# Editing a minibinder against a bacterial PTS EIIA protein

The target is a bacterial PTS EIIA type-2 domain-containing protein.

Target sequence: MTVKLLNFLCNRCIIPDLNTKSKEEALVRLAQRVAEIEPDVNQDSVLSVLKEREQLGSTGIGGGVAIPHGKLPEMSRMLIVIGRSPAGIPFDAIDNCPVHIMFLLLAPSNSAISYLKILAKVSRLLKIQKVQQRIMEAPDARSIQKVIEEIDDQG

Starting minibinder, 83 residues: MSRLERLIYRALRRRFRKARRTIDAGGNPNPYVELLVAIAIKNLDREDIADELAELYASFDKNDPEAVRELARHVDHLLEVVS

Every structure and outcome here comes from prediction, with no affinity measured.

## Round 1: E34R/I41P

With E34R/I41P, computed binding goes down sharply. In the starting binder's second helix, Glu34 hydrogen-bonds to target His69, while Ile41 rests against target Ala120, Ser123 and Arg124. The variant cannot be placed reliably on the target. Arginine reverses a charge and proline tends to break helices, so either edit could be responsible. The starting design remains the incumbent.

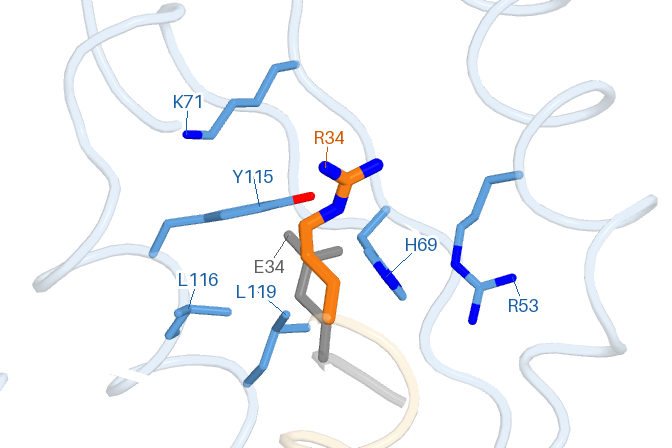
E34R near target His69, Tyr115, Leu116 and Leu119, with the old side chain in gray, the new one in orange and target residues in blue. These views use one predicted model apiece and draw its polar contacts as dashes; the text goes by what most predictions agree on, which may be fewer bonds.

## Round 2: L35K

L35K is predicted to be very harmful. Binder Leu35, also in helix 2, lies against target Thr59, and the lysine version finds no dependable binding position. A likely reason is the cost of pushing a charged group into a spot that suits a hydrocarbon.

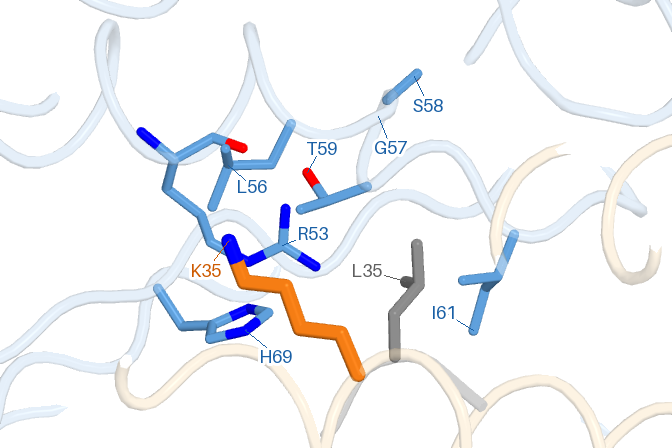
L35K overlaid on the earlier design's pose, near target Arg53, Gly57, Thr59 and Ile61.

## Round 3: K42D

K42D underperforms badly in silico. From helix 2, binder Lys42 reaches target Ile61, Val65, Leu126 and Lys127 and hydrogen-bonds to the backbone of Gly62. With aspartate, the modelled complex becomes uncertain. This short, negative side chain probably replaces neither lysine's long carbon stem nor its hydrogen-donating tip.

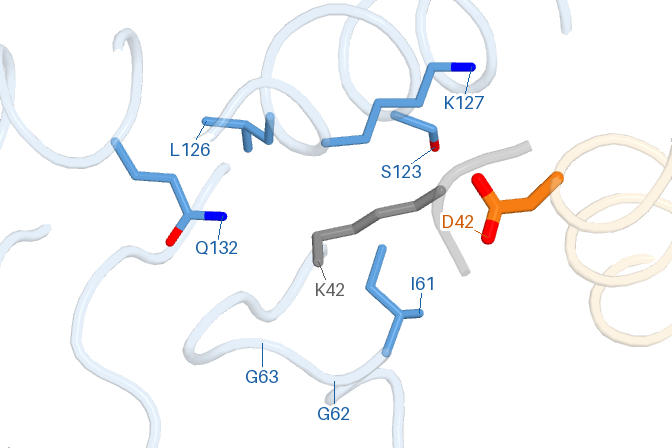
K42D overlaid on the earlier design's pose, near target Ile61, Gly62, Leu126 and Lys127.

## Round 4: P31E

Computed binding goes down with P31E. Binder Pro31, early in helix 2, touches target Leu56 and hydrogen-bonds through its backbone to target Arg53. Glutamate keeps both interactions and adds packing against Arg53. Elsewhere, binder Arg15 gains contacts with target Asp92 and Ile94, but binder Lys42 loses its bond to target Gly62. That loss, or the loss of proline's rigidity, may outweigh the gains.

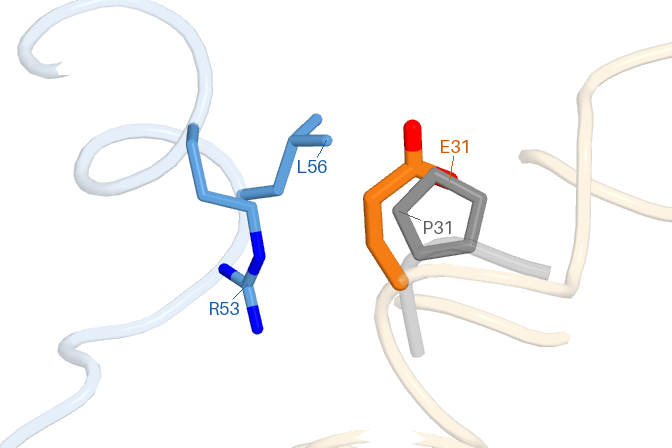
P31E beside target Arg53 and Leu56.

## Round 5: E34V

E34V underperforms the incumbent by a wide margin in silico. Valine still touches target His69, but cannot hydrogen-bond to it, and gives up glutamate's contacts with target Tyr115, Leu116 and Leu119. This lone edit suggests that binder position 34 needs reach, a polar tip, or both.

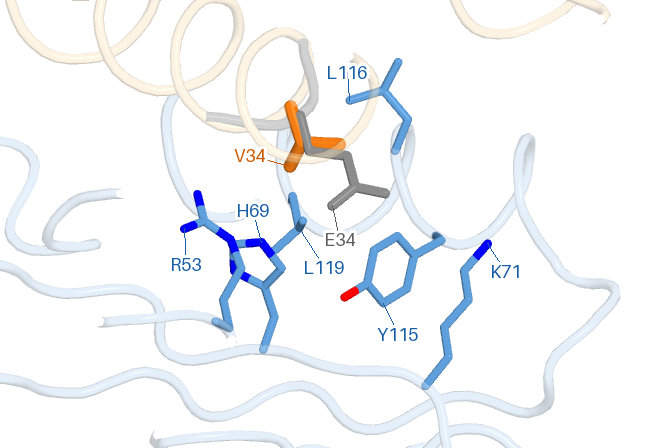
E34V with target His69, Tyr115, Leu116 and Leu119.

## Round 6: E34D/I41L

The pair E34D/I41L is predicted to be strongly harmful. No trustworthy complex emerges, although both edits look conservative. Aspartate keeps the charge but is a carbon shorter, perhaps too short for target His69. Leucine moves isoleucine's branch point, which could spoil the fit near target Ala120. Their effects cannot be separated here.

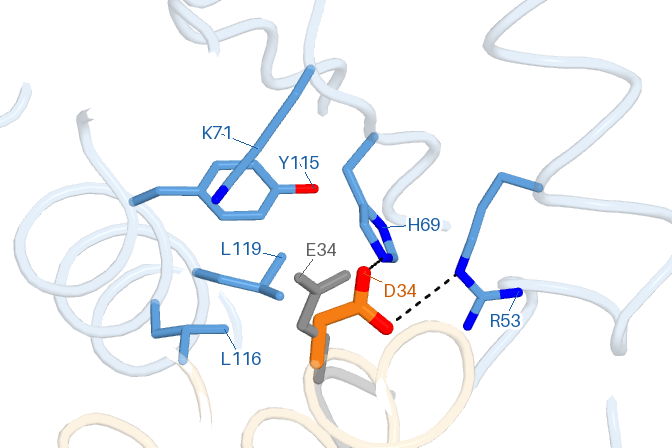
E34D near target His69, Lys71, Tyr115 and Leu119.

## Round 7: I41D

I41D sends computed binding steeply down. Binder Ile41 normally covers part of a target helix at Ala120, Ser123 and Arg124, and the aspartate variant has no reliable placement. An acid near arginine might seem attractive, but losing nonpolar bulk and partly burying a charge probably cost more. The starting design is still the incumbent.

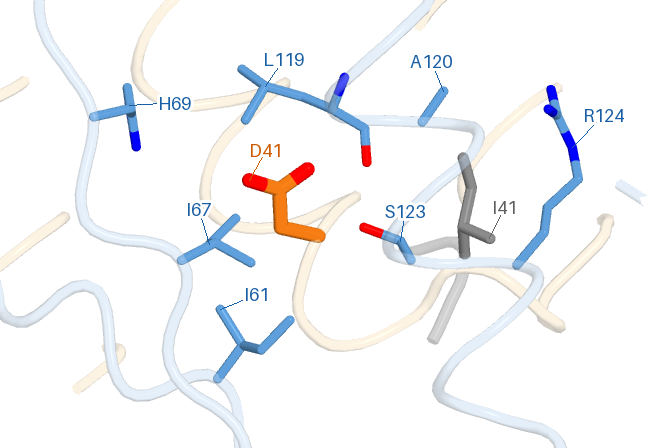
I41D overlaid on the earlier design's pose, near target Ala120, Ser123 and Arg124.

## Round 8: I8T

I8T outperforms the starting design in silico and becomes the incumbent. In helix 1, binder Ile8 leans on target Ile94, which the smaller threonine only grazes. Meanwhile, binder Leu7 meets target Asp95 and binder Arg15 meets target Gly57, though binder Glu47 loses its packing against target Arg124. Less bulk may let helix 1 settle more comfortably along the target's loops.

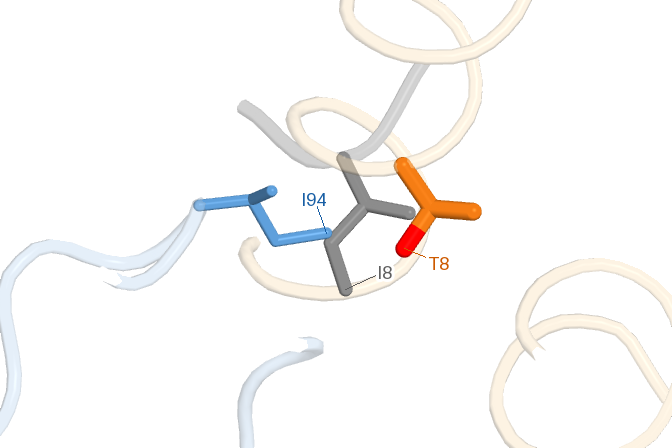
I8T beside target Ile94.

## Round 9: I39W

Added to the I8T design, I39W is predicted to be very harmful. Binder Ile39, in helix 2, sits against target Ile61. Tryptophan, despite its size, makes only glancing contact with target Ile61 and Ile94. Helix 1 contacts rearrange, and binder Glu34 loses touch with target Tyr115. The rigid ring may simply fit poorly between these loops.

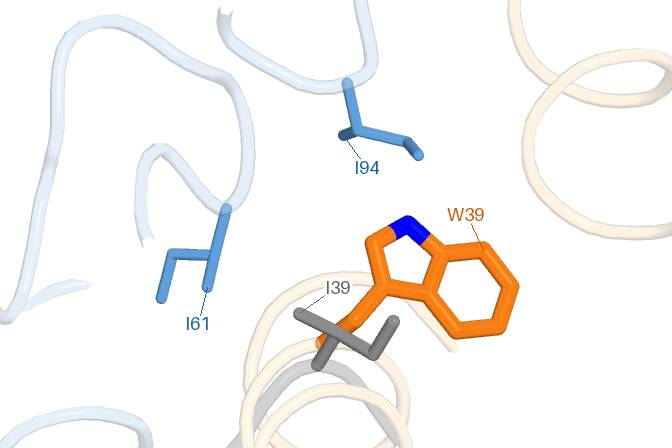
I39W with target Ile61 and Ile94.

## Round 10: I39L

Computed binding drops a long way with I39L. The binder shifts on the target, and Leu39 holds no consistent contact where isoleucine touched target Ile61. Binder Ala54 gains target Leu116, but binder Leu4 and Leu7 leave target Asp95, and binder Glu34 leaves target Leu119. In this sequence context, even a change of branching appears to disturb how the binder sits.

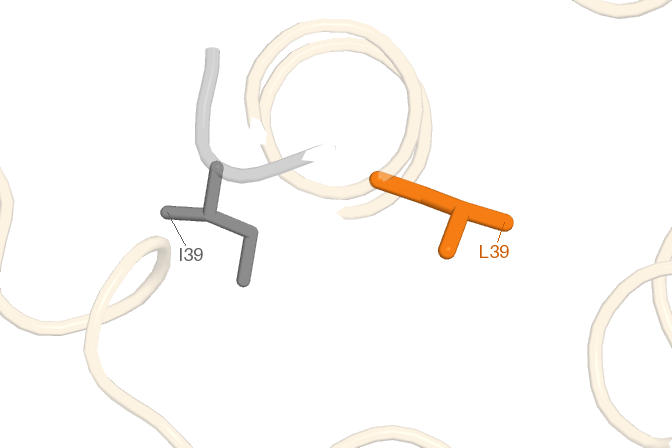
I39L with the old binder overlaid on the new pose and no target residue near enough to draw.

## Round 11: P31M

P31M underperforms in silico, leaving the I8T design as the incumbent. Methionine keeps proline's contact with target Leu56 and adds target Arg53. Other contacts form with target Ile94 and Arg124, yet binder Leu35 and Ile39 both part from target Ile61. As with P31E, a longer, flexible residue gains locally while contacts further along helix 2 suffer, suggesting that proline helps position the helix.

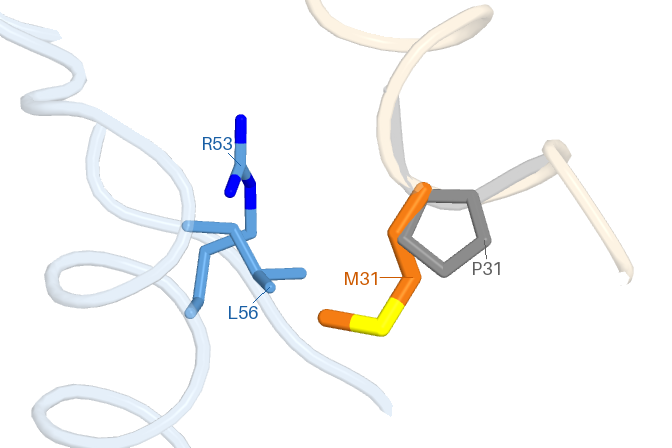
P31M beside target Arg53 and Leu56.

## Round 12: R15L

R15L is predicted to be helpful and joins I8T in the incumbent. Binder Arg15, in helix 1, touches target Gly57 and hydrogen-bonds to the backbone of target Ser58, but also sits near the positive charge of target Arg53. Leucine merely brushes target Leu56. Binder Lys18 now bonds to that residue's backbone, and binder Leu35 trades target Ile61 for Gly57. Relief of charge repulsion, along with the new bond, plausibly repays the lost contacts.

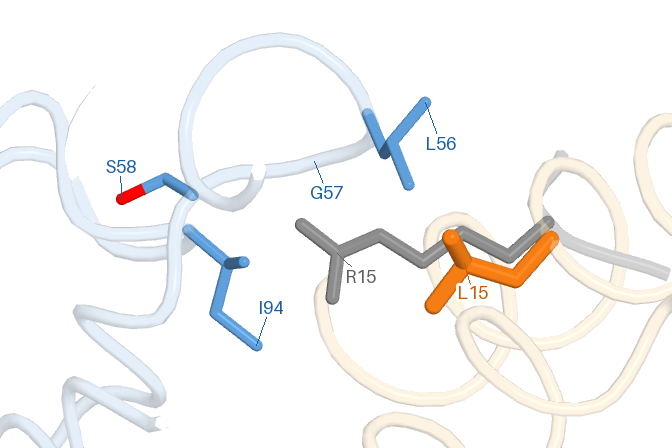
R15L near target Leu56, Gly57, Ser58 and Ile94.

## Round 13: L7I/A54I

L7I/A54I leaves computed binding about level, so neither edit is kept. Binder Ile7 adds target Ile94 to leucine's contact with target Asp95. In helix 3, binder Ile54 presses against target Leu116, which alanine hardly reaches. Binder Glu34 gains a hydrogen bond to target His69, while binder Arg3 and Lys18 lose theirs to the target backbone. The gains and losses may cancel.

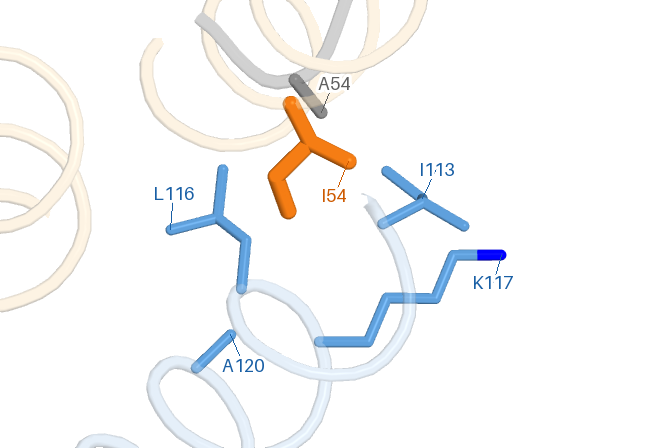
A54I with target Ile113, Leu116, Lys117 and Ala120.

## Round 14: A58V

A58V is predicted to be harmless but no real help, and the incumbent stays. In the binder's third helix, valine turns alanine's faint touch on target Ile113 into firmer contact, with no changes elsewhere. Extra nonpolar contact at this spot seems to count for little.

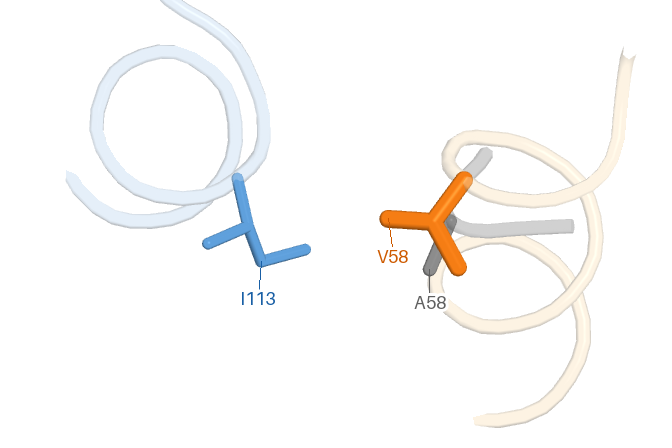
A58V beside target Ile113.

## Round 15: K42M

With K42M, computed binding goes down. Methionine preserves lysine's contacts with target Ile61, Val65, Leu126 and Lys127, but cannot donate the hydrogen bond to the Gly62 backbone. Other interactions fade too, including a bond from binder Tyr57 to target Lys71. Together with K42D, this suggests that both lysine's stem and its amino group contribute.

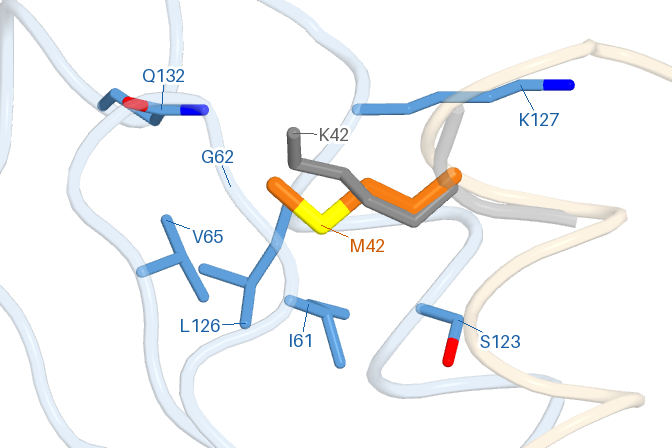
K42M among target Ile61, Gly62, Val65, Leu126 and Lys127.

## Round 16: I39L/D45G

I39L/D45G outperforms the incumbent in silico, and both edits are kept. This time binder Leu39 retains the contact with target Ile61. In the binder loop after helix 2, glycine gives up Asp45's salt bridge to target Lys127 and scarcely touches it. Binder Leu4 gains target Ile94, and binder Lys42 gains target Ser123.

A more flexible loop might accommodate the leucine that fares so poorly in round 10. However, R15L is now present too, and D45G is never tested alone, so neither edit can take the credit.

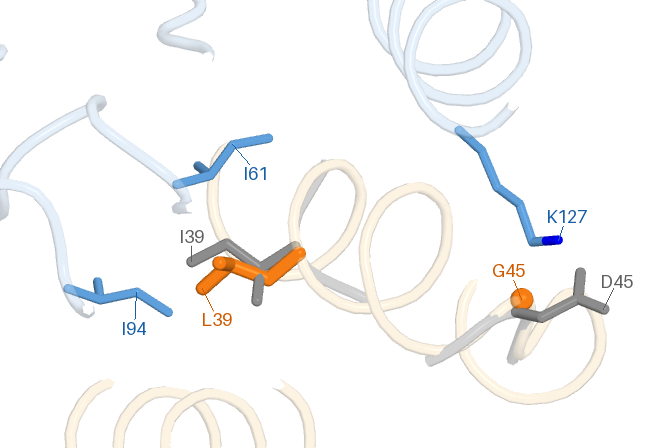
I39L/D45G with target Ile61, Ile94 and Lys127.

## What this target wants from a binder

The best design in the series carries I8T/R15L/I39L/D45G. It far outperforms the start in silico, and its interface is predicted with confidence.

Final sequence: MSRLERLTYRALRRLFRKARRTIDAGGNPNPYVELLVALAIKNLGREDIADELAELYASFDKNDPEAVRELARHVDHLLEVVS

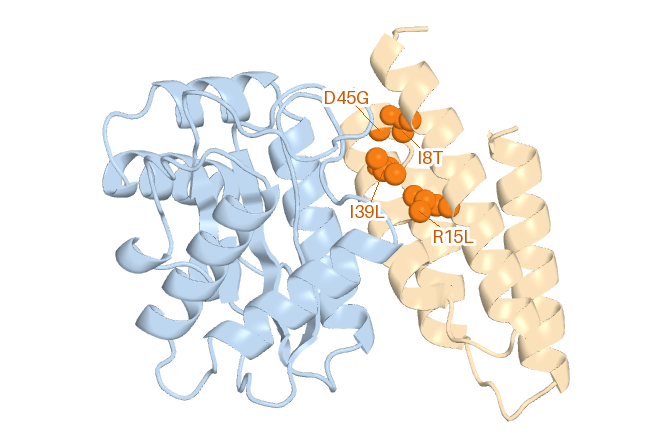
The final complex, with the target in pale blue, the binder in pale orange and side chains that differ from the start as orange spheres.

The predictions favor an interface carried by binder helix 2, with long polar side chains as anchors. Glu34 hydrogen-bonds to target His69 beside Tyr115 and Leu119. Lys42 lies along target Ile61, Leu126 and Lys127 and bonds to the Gly62 backbone. Binder Asn43, never varied, adds a bond to the backbone of target Ile61.

Around these anchors, the predictions favor nonpolar binder residues of particular shapes: Pro31 against target Leu56, Leu35 against target Thr59, and Ile41 against target Ala120, Ser123 and Arg124. Binder position 39 suits a medium aliphatic side chain on target Ile61, with leucine favored only alongside other edits.

In helix 1, the preferred choices are the smaller threonine at position 8 and an uncharged leucine at 15, which removes a positive charge near target Arg53. Helix 3 supplies Glu47, salt-bridged to target Arg124, and Tyr57, resting on target Ala112 and Leu116. Variants with more bulk at binder positions 54 or 58 show no clear computed gain.

The predictions argue against lysine at binder position 35, aspartate at 41, tryptophan at 39, flexible replacements for Pro31, shortening Glu34 and removing the amino tip of Lys42.